The target is a type II toxin-antitoxin system RelE family toxin from Roseobacteraceae.

Target sequence: MKFEILFRSAAMKQFQALSKTDQRLVAAKIDKLGEDASPAGSKKLKGHDSLWRIRSGSLRVVYLQPDSEGRIFILKIGNRGRIYRNL

Starting nanobody, numbered sequentially along the chain: QVQLVESGGGLVQAGGSLRLSCGASGTTALIQSAGWYRQASGKQRELVASIDFFGTTKYADSVKGRFTISRDNAKNTVYLQMNSLKPEDTAVYYCKAHLIRGDDTYEYWGQGTQVTVSS

The predicted pose of the binder on its target:
Amino acid sequence: MKFEILFRSAAMKQFQALSKTDQRLVAAKIDKLGEDASPAGSKKLKGHDSLWRIRSGSLRVVYLQPDSEGRIFILKIGNRGRIYRNL
Amino acid sequence: QVQLVESGGGLVQAGGSLRLSCGASGTTALIQSAGWYRQASGKQRELVASIDFFGTTKYADSVKGRFTISRDNAKNTVYLQMNSLKPEDTAVYYCKAHLIRGDDTYEYWGQGTQVTVSS
Repeated sequence: MKFEILFRSAAMKQFQALSKTDQRLVAAKIDKLGEDASPAGSKKLKGHDSLWRIRSGSLRVVYLQPDSEGRIFILKIGNRGRIYRNL
Repeated sequence: QVQLVESGGGLVQAGGSLRLSCGASGTTALIQSAGWYRQASGKQRELVASIDFFGTTKYADSVKGRFTISRDNAKNTVYLQMNSLKPEDTAVYYCKAHLIRGDDTYEYWGQGTQVTVSS
């Protein structure tokens, strides 16, 4: 694993609020970021230098590209219509 | 005050086994990621094993096949099972973990536990 995955408080709450099925699917997608911070299907968010997102079905995971210590912070998890607000 | 508390260290003969435990005191915050590090006398602290929130592990080459890191999220505890111990495994072992406090994530270290492997 190249990168350490850490959740900010909002993302942890959003993750814990998902169904168990969605938690499992989202967890698998997030775990792959530990090997590749820009996996297939990822997108850089327009207007933000380090913010990226990955998808899991209808859900989006917003995260930062790795910092100088090799850490990826997961910022938000939610549906596409609401997740990009307040970025 | 939030602290990581290691237990399970001690003296053991070569070929023996020990199980280290690491828990958080002073908080109910869930451990996100954790690792075991060791420092032998006169050497730099080195990573032994790490585990992320989802249970994905990484090991130093010198301990692969002998040591197993695991976690129990219900007990908020991380373990290091050390089998087939060798004298070169003698070191102070430290737990490191990330915990959410408020809106942020912070890194914590335990005080360390001595593991001594006699030949």

All structures and changes in binding described here are computed, not measured.

## Round 1: G102P and D103Y

In the binder's CDR3, G102 makes a backbone hydrogen bond to the target's S9, and D103 grazes the target's R8 and S9. If G102P and D103Y are engineered in, the target is predicted to find the binder a looser partner. No reliable bound structure emerges. Proline may restrict the loop or tyrosine may crowd it, and the starting design remains the template.

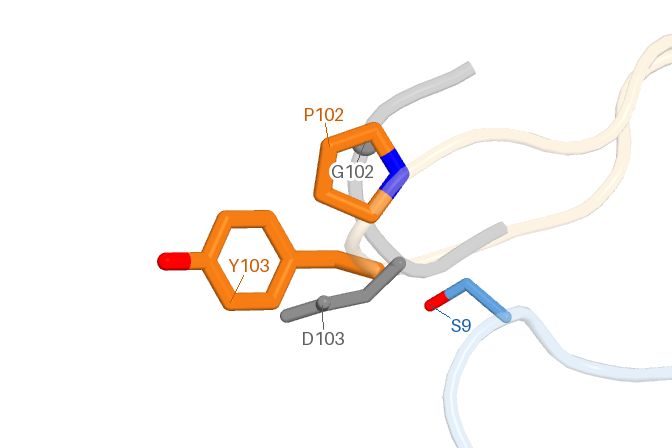
G102P and D103Y near the target's S9, with old side chains in gray, new ones in orange and target residues in blue. The close-ups each come from a single predicted structure, whose polar contacts are dashed; the text goes by what most predictions agree on, which may be fewer bonds.

## Round 2: T105N

The binder's T105, also in CDR3, rests on the target's L6 and hydrogen-bonds to the backbone of F7. T105N gives a looser predicted binder than the template and is dropped. Its placement on the target is uncertain, so the loss has no clear structural explanation.

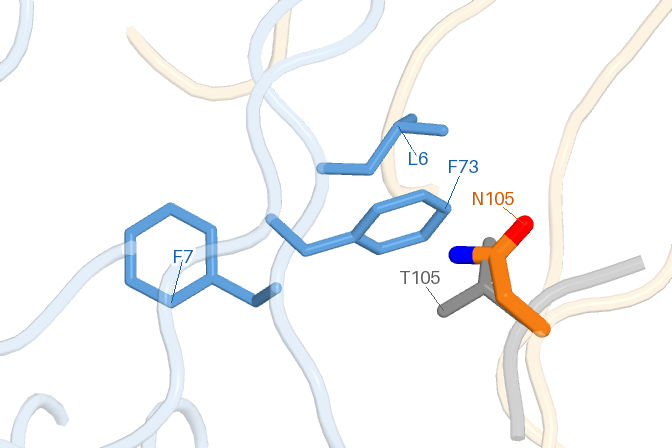
T105N with the target's L6, F7 and F73.

## Round 3: H98R

H98, in CDR3, hydrogen-bonds to the target's E4 and lies against L6, both on a strand. H98R likely makes the binder looser, and the template stands. The complex cannot be modelled with confidence. Arginine could pair with glutamate, but a flat ring may fit this surface better than a flexible chain.

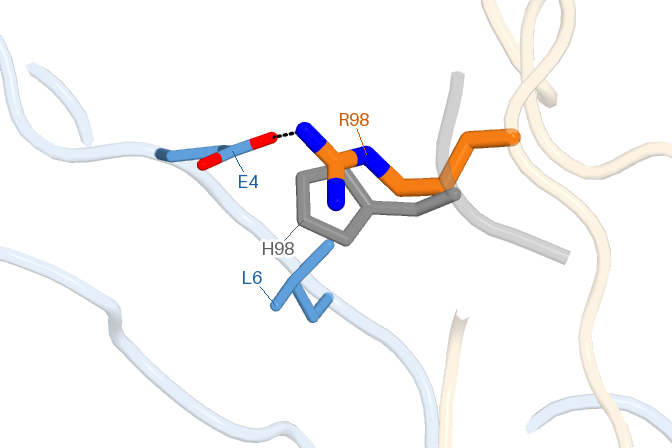
H98R with the target's E4 and L6.

## Round 4: Q32E, D52T and T56K

The binder's Q32, in CDR1, touches the target's L6, F7 and M12 and hydrogen-bonds to the F7 backbone. In CDR2, D52 sits near the target's like-charged D31, while T56 hydrogen-bonds to D31 and touches M1. With Q32E, D52T and T56K, predicted binding comes out far weaker than for the template. There is no dependable structure to show which edit is responsible, and the set is discarded.

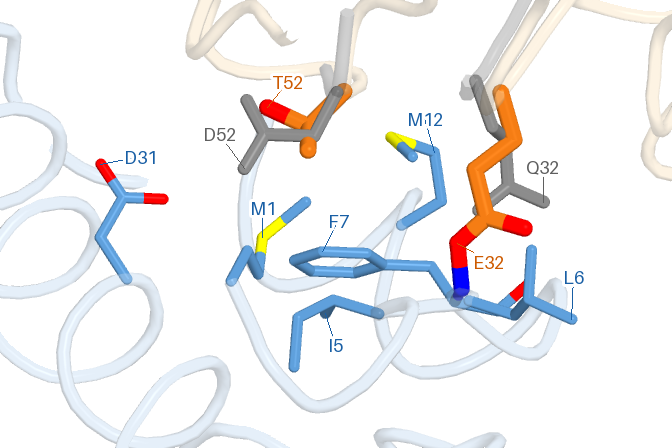
Q32E and D52T with the target's M1, I5, L6, F7, M12 and D31.

## Round 5: S33T

S33, in CDR1, hydrogen-bonds to the target's E4. If S33T is introduced, the target is expected to find the binder an essentially unchanged partner. Threonine leans on E4 and bonds instead to the backbone of the target's I5. One polar contact seems to substitute for another, and the template keeps serine.

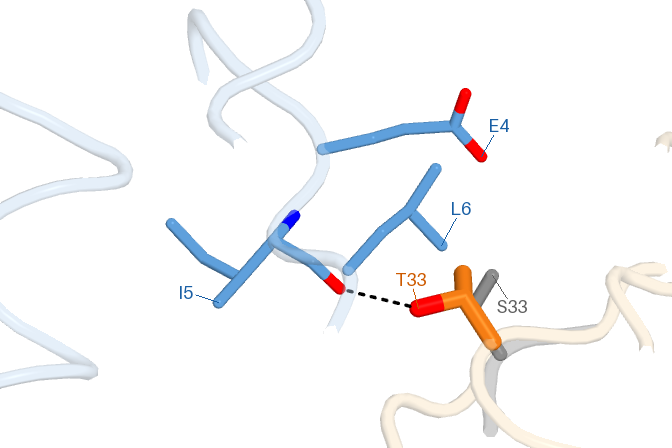
S33T with the target's E4, I5 and L6.

## Round 6: G102W

G102W puts the largest side chain on the glycine whose backbone bonds to the target's S9. The result is a looser predicted binder than the template, which stays in place. No convincing bound arrangement is found. Together with round 1, this suggests that the loop needs glycine's small size or backbone freedom.

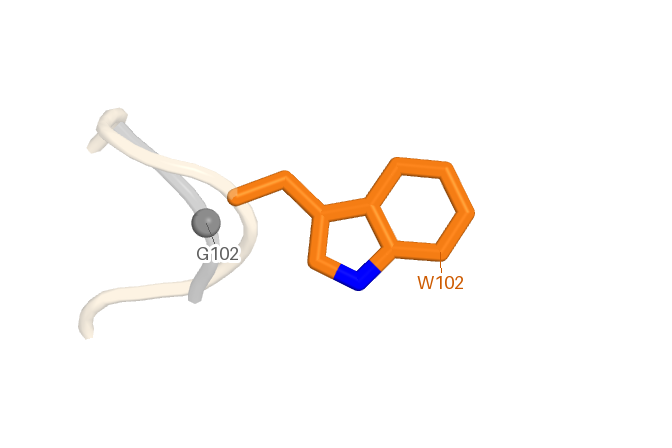
G102W, with no target residue close enough to be drawn.

## Round 7: T56K

T56K is now tried alone, replacing the threonine that touches the target's M1 and hydrogen-bonds to D31. It likely makes the binder tighter and enters the template. Lysine forms a salt bridge with D31, and a positive charge plausibly suits this acidic stretch of helix better than a hydroxyl. The edit was also part of round 4, so a losing combination can conceal a useful member.

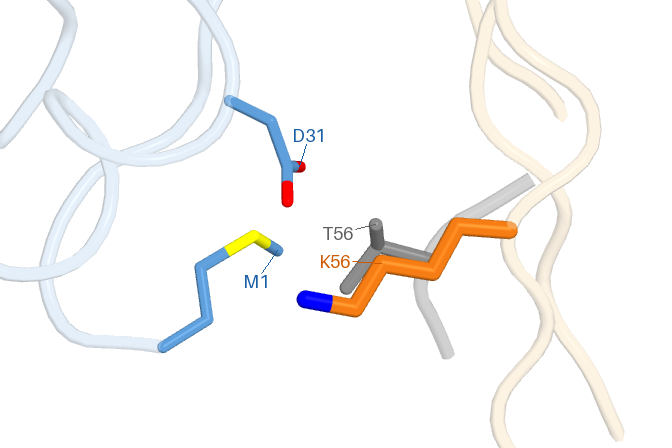
T56K with the target's M1 and D31.

## Round 8: D52T, K58Y and H98W

The binder's D52 lies near the target's D31, K58 in CDR2 has no lasting contact, and H98 meets the target's E4 and L6. With D52T, K58Y and H98W, computed binding comes out stronger, and all three join the template.

T52 only brushes D31, and Y58 hydrogen-bonds to the target's E35. W98 keeps a hydrogen bond to E4 while covering E4, L6 and R71. Elsewhere, the binder's F54 gains contact with D31 and its K96 forms a salt bridge with E4. Relief of charge repulsion, a new hydrogen bond and a broader ring could each contribute.

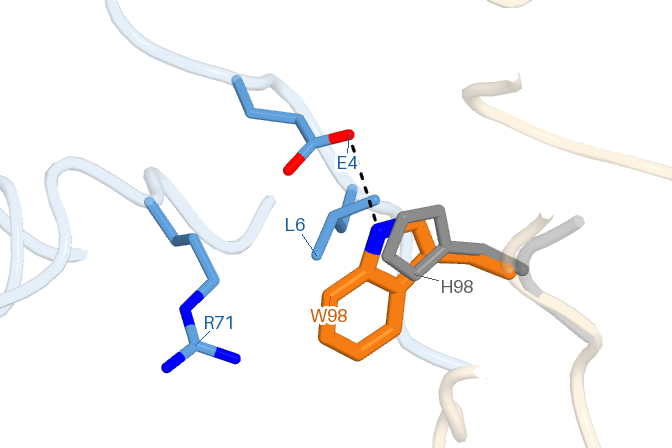
H98W with the target's E4, L6 and R71.

## Round 9: K56S and Y58R

In the current template, K56 lies along the target's D31 and forms a salt bridge with E35, to which Y58 also hydrogen-bonds. If K56S and Y58R are built in, the target is predicted to find the binder a looser partner, so neither is kept. S56 hydrogen-bonds to D31, while R58 merely skims the target's M1 and the binder's T52 comes to rest on M1. Losing the links to E35 is the probable cost, since the relocated positive charge does not restore them.

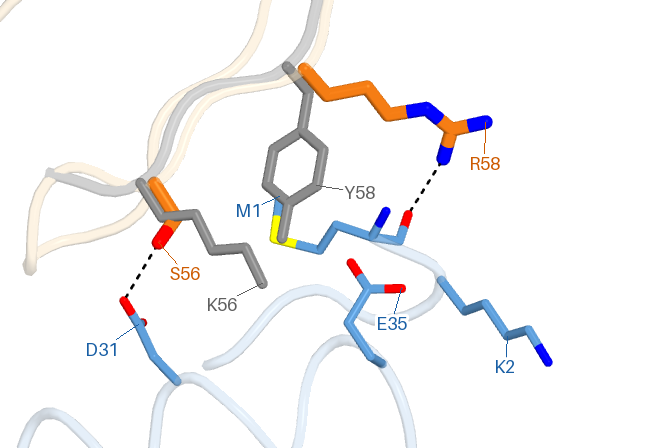
K56S and Y58R with the target's M1, K2, D31 and E35.

## Round 10: T52A, F54I and G102V

The binder's F54, in CDR2, nestles among the target's F7, F15, A27, I30 and D31. T52 lightly touches D31, and G102 bonds to S9. T52A, F54I and G102V together yield a far looser predicted binder and are set aside.

A52 has no stable contact, I54 misses I30, and V102 loses the bond to S9. The hydrogen bonds from the binder's Y58 to E35 and from T105 to the F7 backbone also disappear. An underfilled hydrophobic patch and a disturbed CDR3 may both be at work.

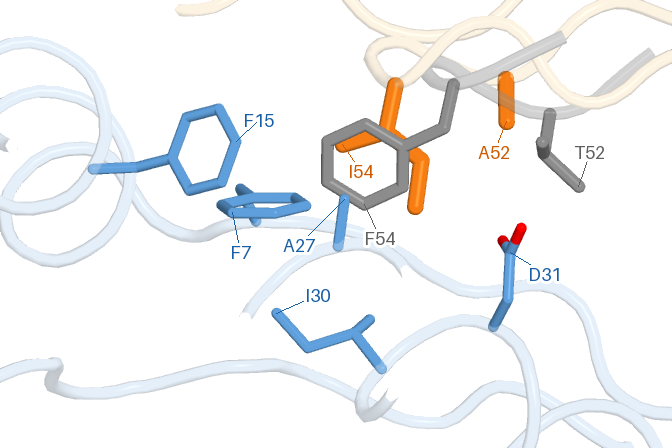
F54I and T52A with the target's F7, F15, A27, I30 and D31.

## Round 11: F54L and D104N

F54 covers that same patch, while D104 in CDR3 just reaches the target's R8. F54L with D104N likely makes the binder far looser, and the template is retained. L54 keeps the hydrophobic neighbours but loses D31, N104 has no persistent partner, and Y58 no longer bonds to the target's E35. Leucine may be a poor substitute for a flat ring, though removing a negative charge near R8 could also matter.

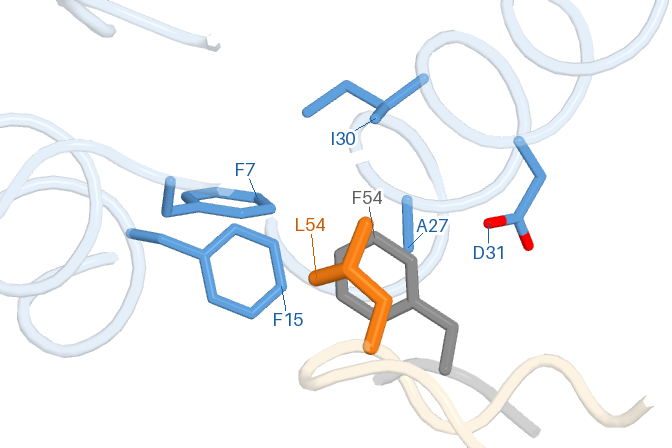
F54L with the target's F7, F15, A27, I30 and D31.

## Round 12: F54W and Y58T

These edits enlarge the binder's ring on the patch around the target's F7 and F15 and shorten the residue that bonds to E35. With F54W and Y58T, predicted binding comes out weaker, and the template holds.

W54 adds contact with the target's I5 and a hydrogen bond to D31, but T58 makes no regular contact. The binder's S33 loses its bond to E4, and T105 its bond to the F7 backbone. The larger ring may shift the binder, trading distant contacts for local ones.

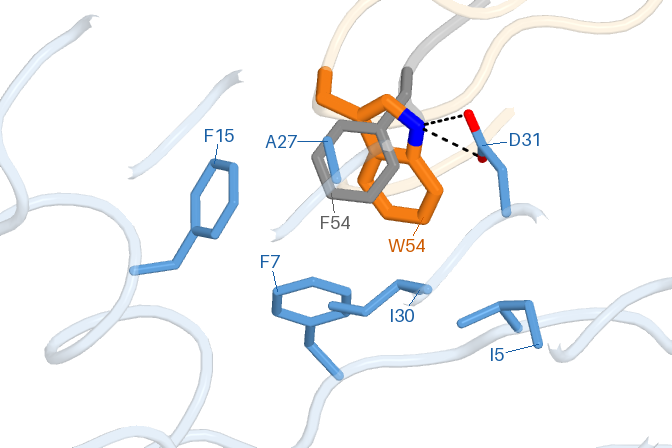
F54W with the target's I5, F7, F15, A27, I30 and D31.

## Round 13: F54W and T105W

F54 sits on the hydrophobic patch, and T105 hydrogen-bonds to the target's F7 backbone. If F54W and T105W are installed, the target is expected to find the binder a far looser partner, so both are rejected.

W54 again reaches I5 and bonds to D31. W105 keeps the backbone bond and spreads over the target's L6, F7, R8 and F73. However, the binder's Y58 loses its hydrogen bond to E35 and K96 its salt bridge with E4. The added bulk may keep these polar partners apart.

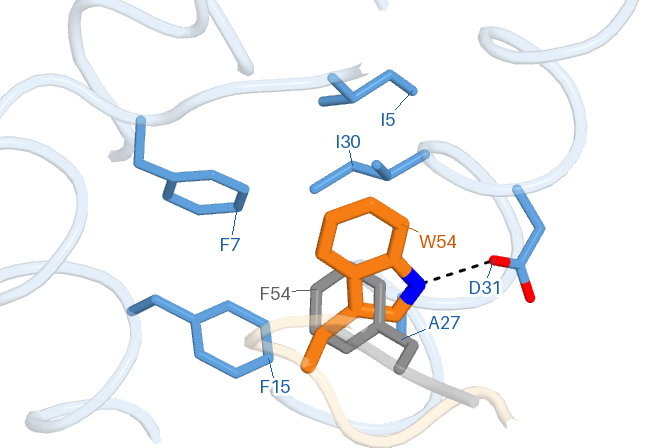
F54W with the target's I5, F7, F15, A27, I30 and D31.

## Round 14: I100L and T105N

I100, in CDR3, rests on the target's helical S9 and M12, and T105 bonds to the F7 backbone. I100L with T105N produces a tighter predicted binder, which becomes the template.

L100 lies against R8 and S9, N105 touches L6 while preserving the backbone bond, and the binder's D103 gains a hydrogen bond to S9. The loop may settle better as a whole. Since T105N lost in round 2, either leucine supplies the gain or asparagine's effect depends on the surrounding edits.

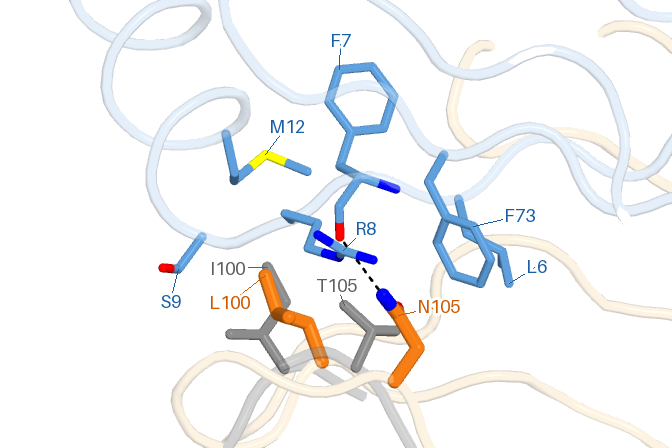
I100L and T105N with the target's L6, F7, R8, S9, M12 and F73.

## Round 15: N105W

The binder's N105 touches the target's L6 and bonds to the F7 backbone. N105W likely makes the binder far looser, and asparagine stays. Tryptophan retains the bond and extends over L6, F7, R8 and F73, so the contacts do not explain the loss. This single edit does suggest that W105 contributed to the decline in round 13.

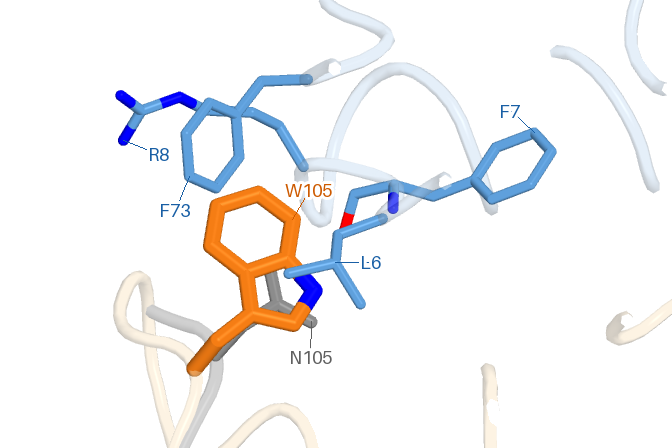
N105W with the target's L6, F7, R8 and F73.

## Round 16: T52N and Y58F

In this template, T52 touches and hydrogen-bonds to the target's D31, and Y58 rests on M1. With T52N and Y58F, modelled binding comes out weaker, and neither is adopted. N52 keeps the hydrogen bond without the close packing, and F58 hardly reaches M1. Poorer packing may account for the result, and phenylalanine also lacks the hydroxyl that can bond to the target's E35.

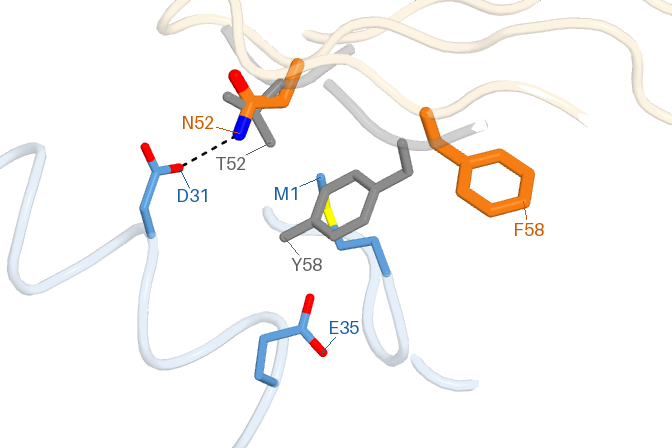
T52N and Y58F with the target's M1, D31 and E35.

## Round 17: Q32E and T57A

The binder's Q32 touches the target's F7 and bonds to its backbone, while T57 in CDR2 has no consistent contact. If Q32E and T57A are engineered in, the target is predicted to find the binder a tighter partner, and both are kept.

E32 preserves the backbone bond and rests on L6, and A57 still has no partner. The binder's F53 gains contact with F7, and N105 with F73. A subtle reseating may be responsible, though neither edit can be credited alone. Q32E also appeared in the losing set of round 4, on a different template.

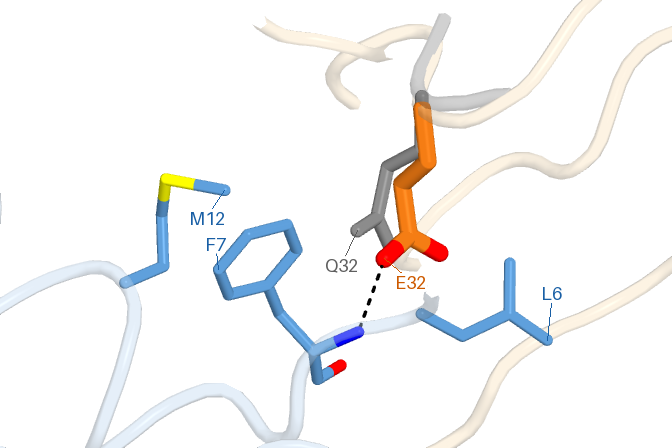
Q32E with the target's L6, F7 and M12.

## The final design

The best design carries Q32E, D52T, T56K, T57A, K58Y, H98W, I100L and T105N. It is predicted to bind far more tightly than the start, through a confidently modelled interface.

Final sequence: QVQLVESGGGLVQAGGSLRLSCGASGTTALIESAGWYRQASGKQRELVASITFFGKAYYADSVKGRFTISRDNAKNTVYLQMNSLKPEDTAVYYCKAWLLRGDDNYEYWGQGTQVTVSS

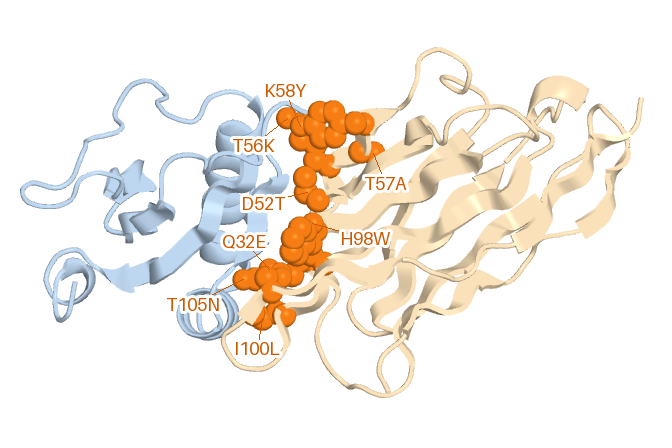
The final complex, with the target in pale blue, the binder in pale orange and side chains that differ from the start as orange spheres.

## What the target wants

The predictions favor phenylalanine at binder position 54, on the patch formed by the target's F7, F15, A27 and I30. The binder's L30, F53 and L100 extend this hydrophobic cover over M12. Every design that replaces F54 fares worse, though each carries other edits too.

At the target's acidic D31 and E35, they favor lysine at binder position 56, a small neutral hydroxyl at 52 and tyrosine at 58. The target's E4 is served by serine or threonine at 33, lysine at 96 and tryptophan at 98. The exposed F7 backbone takes hydrogen bonds from glutamate at 32 and a compact polar residue at 105, while the binder's D103 bonds to S9.

The predictions argue against replacing G102, against arginine at 98 and against tryptophan at 105. They also disfavor combinations that enlarge the local contact area at the expense of the polar links to the target's E4, E35 and F7 backbone.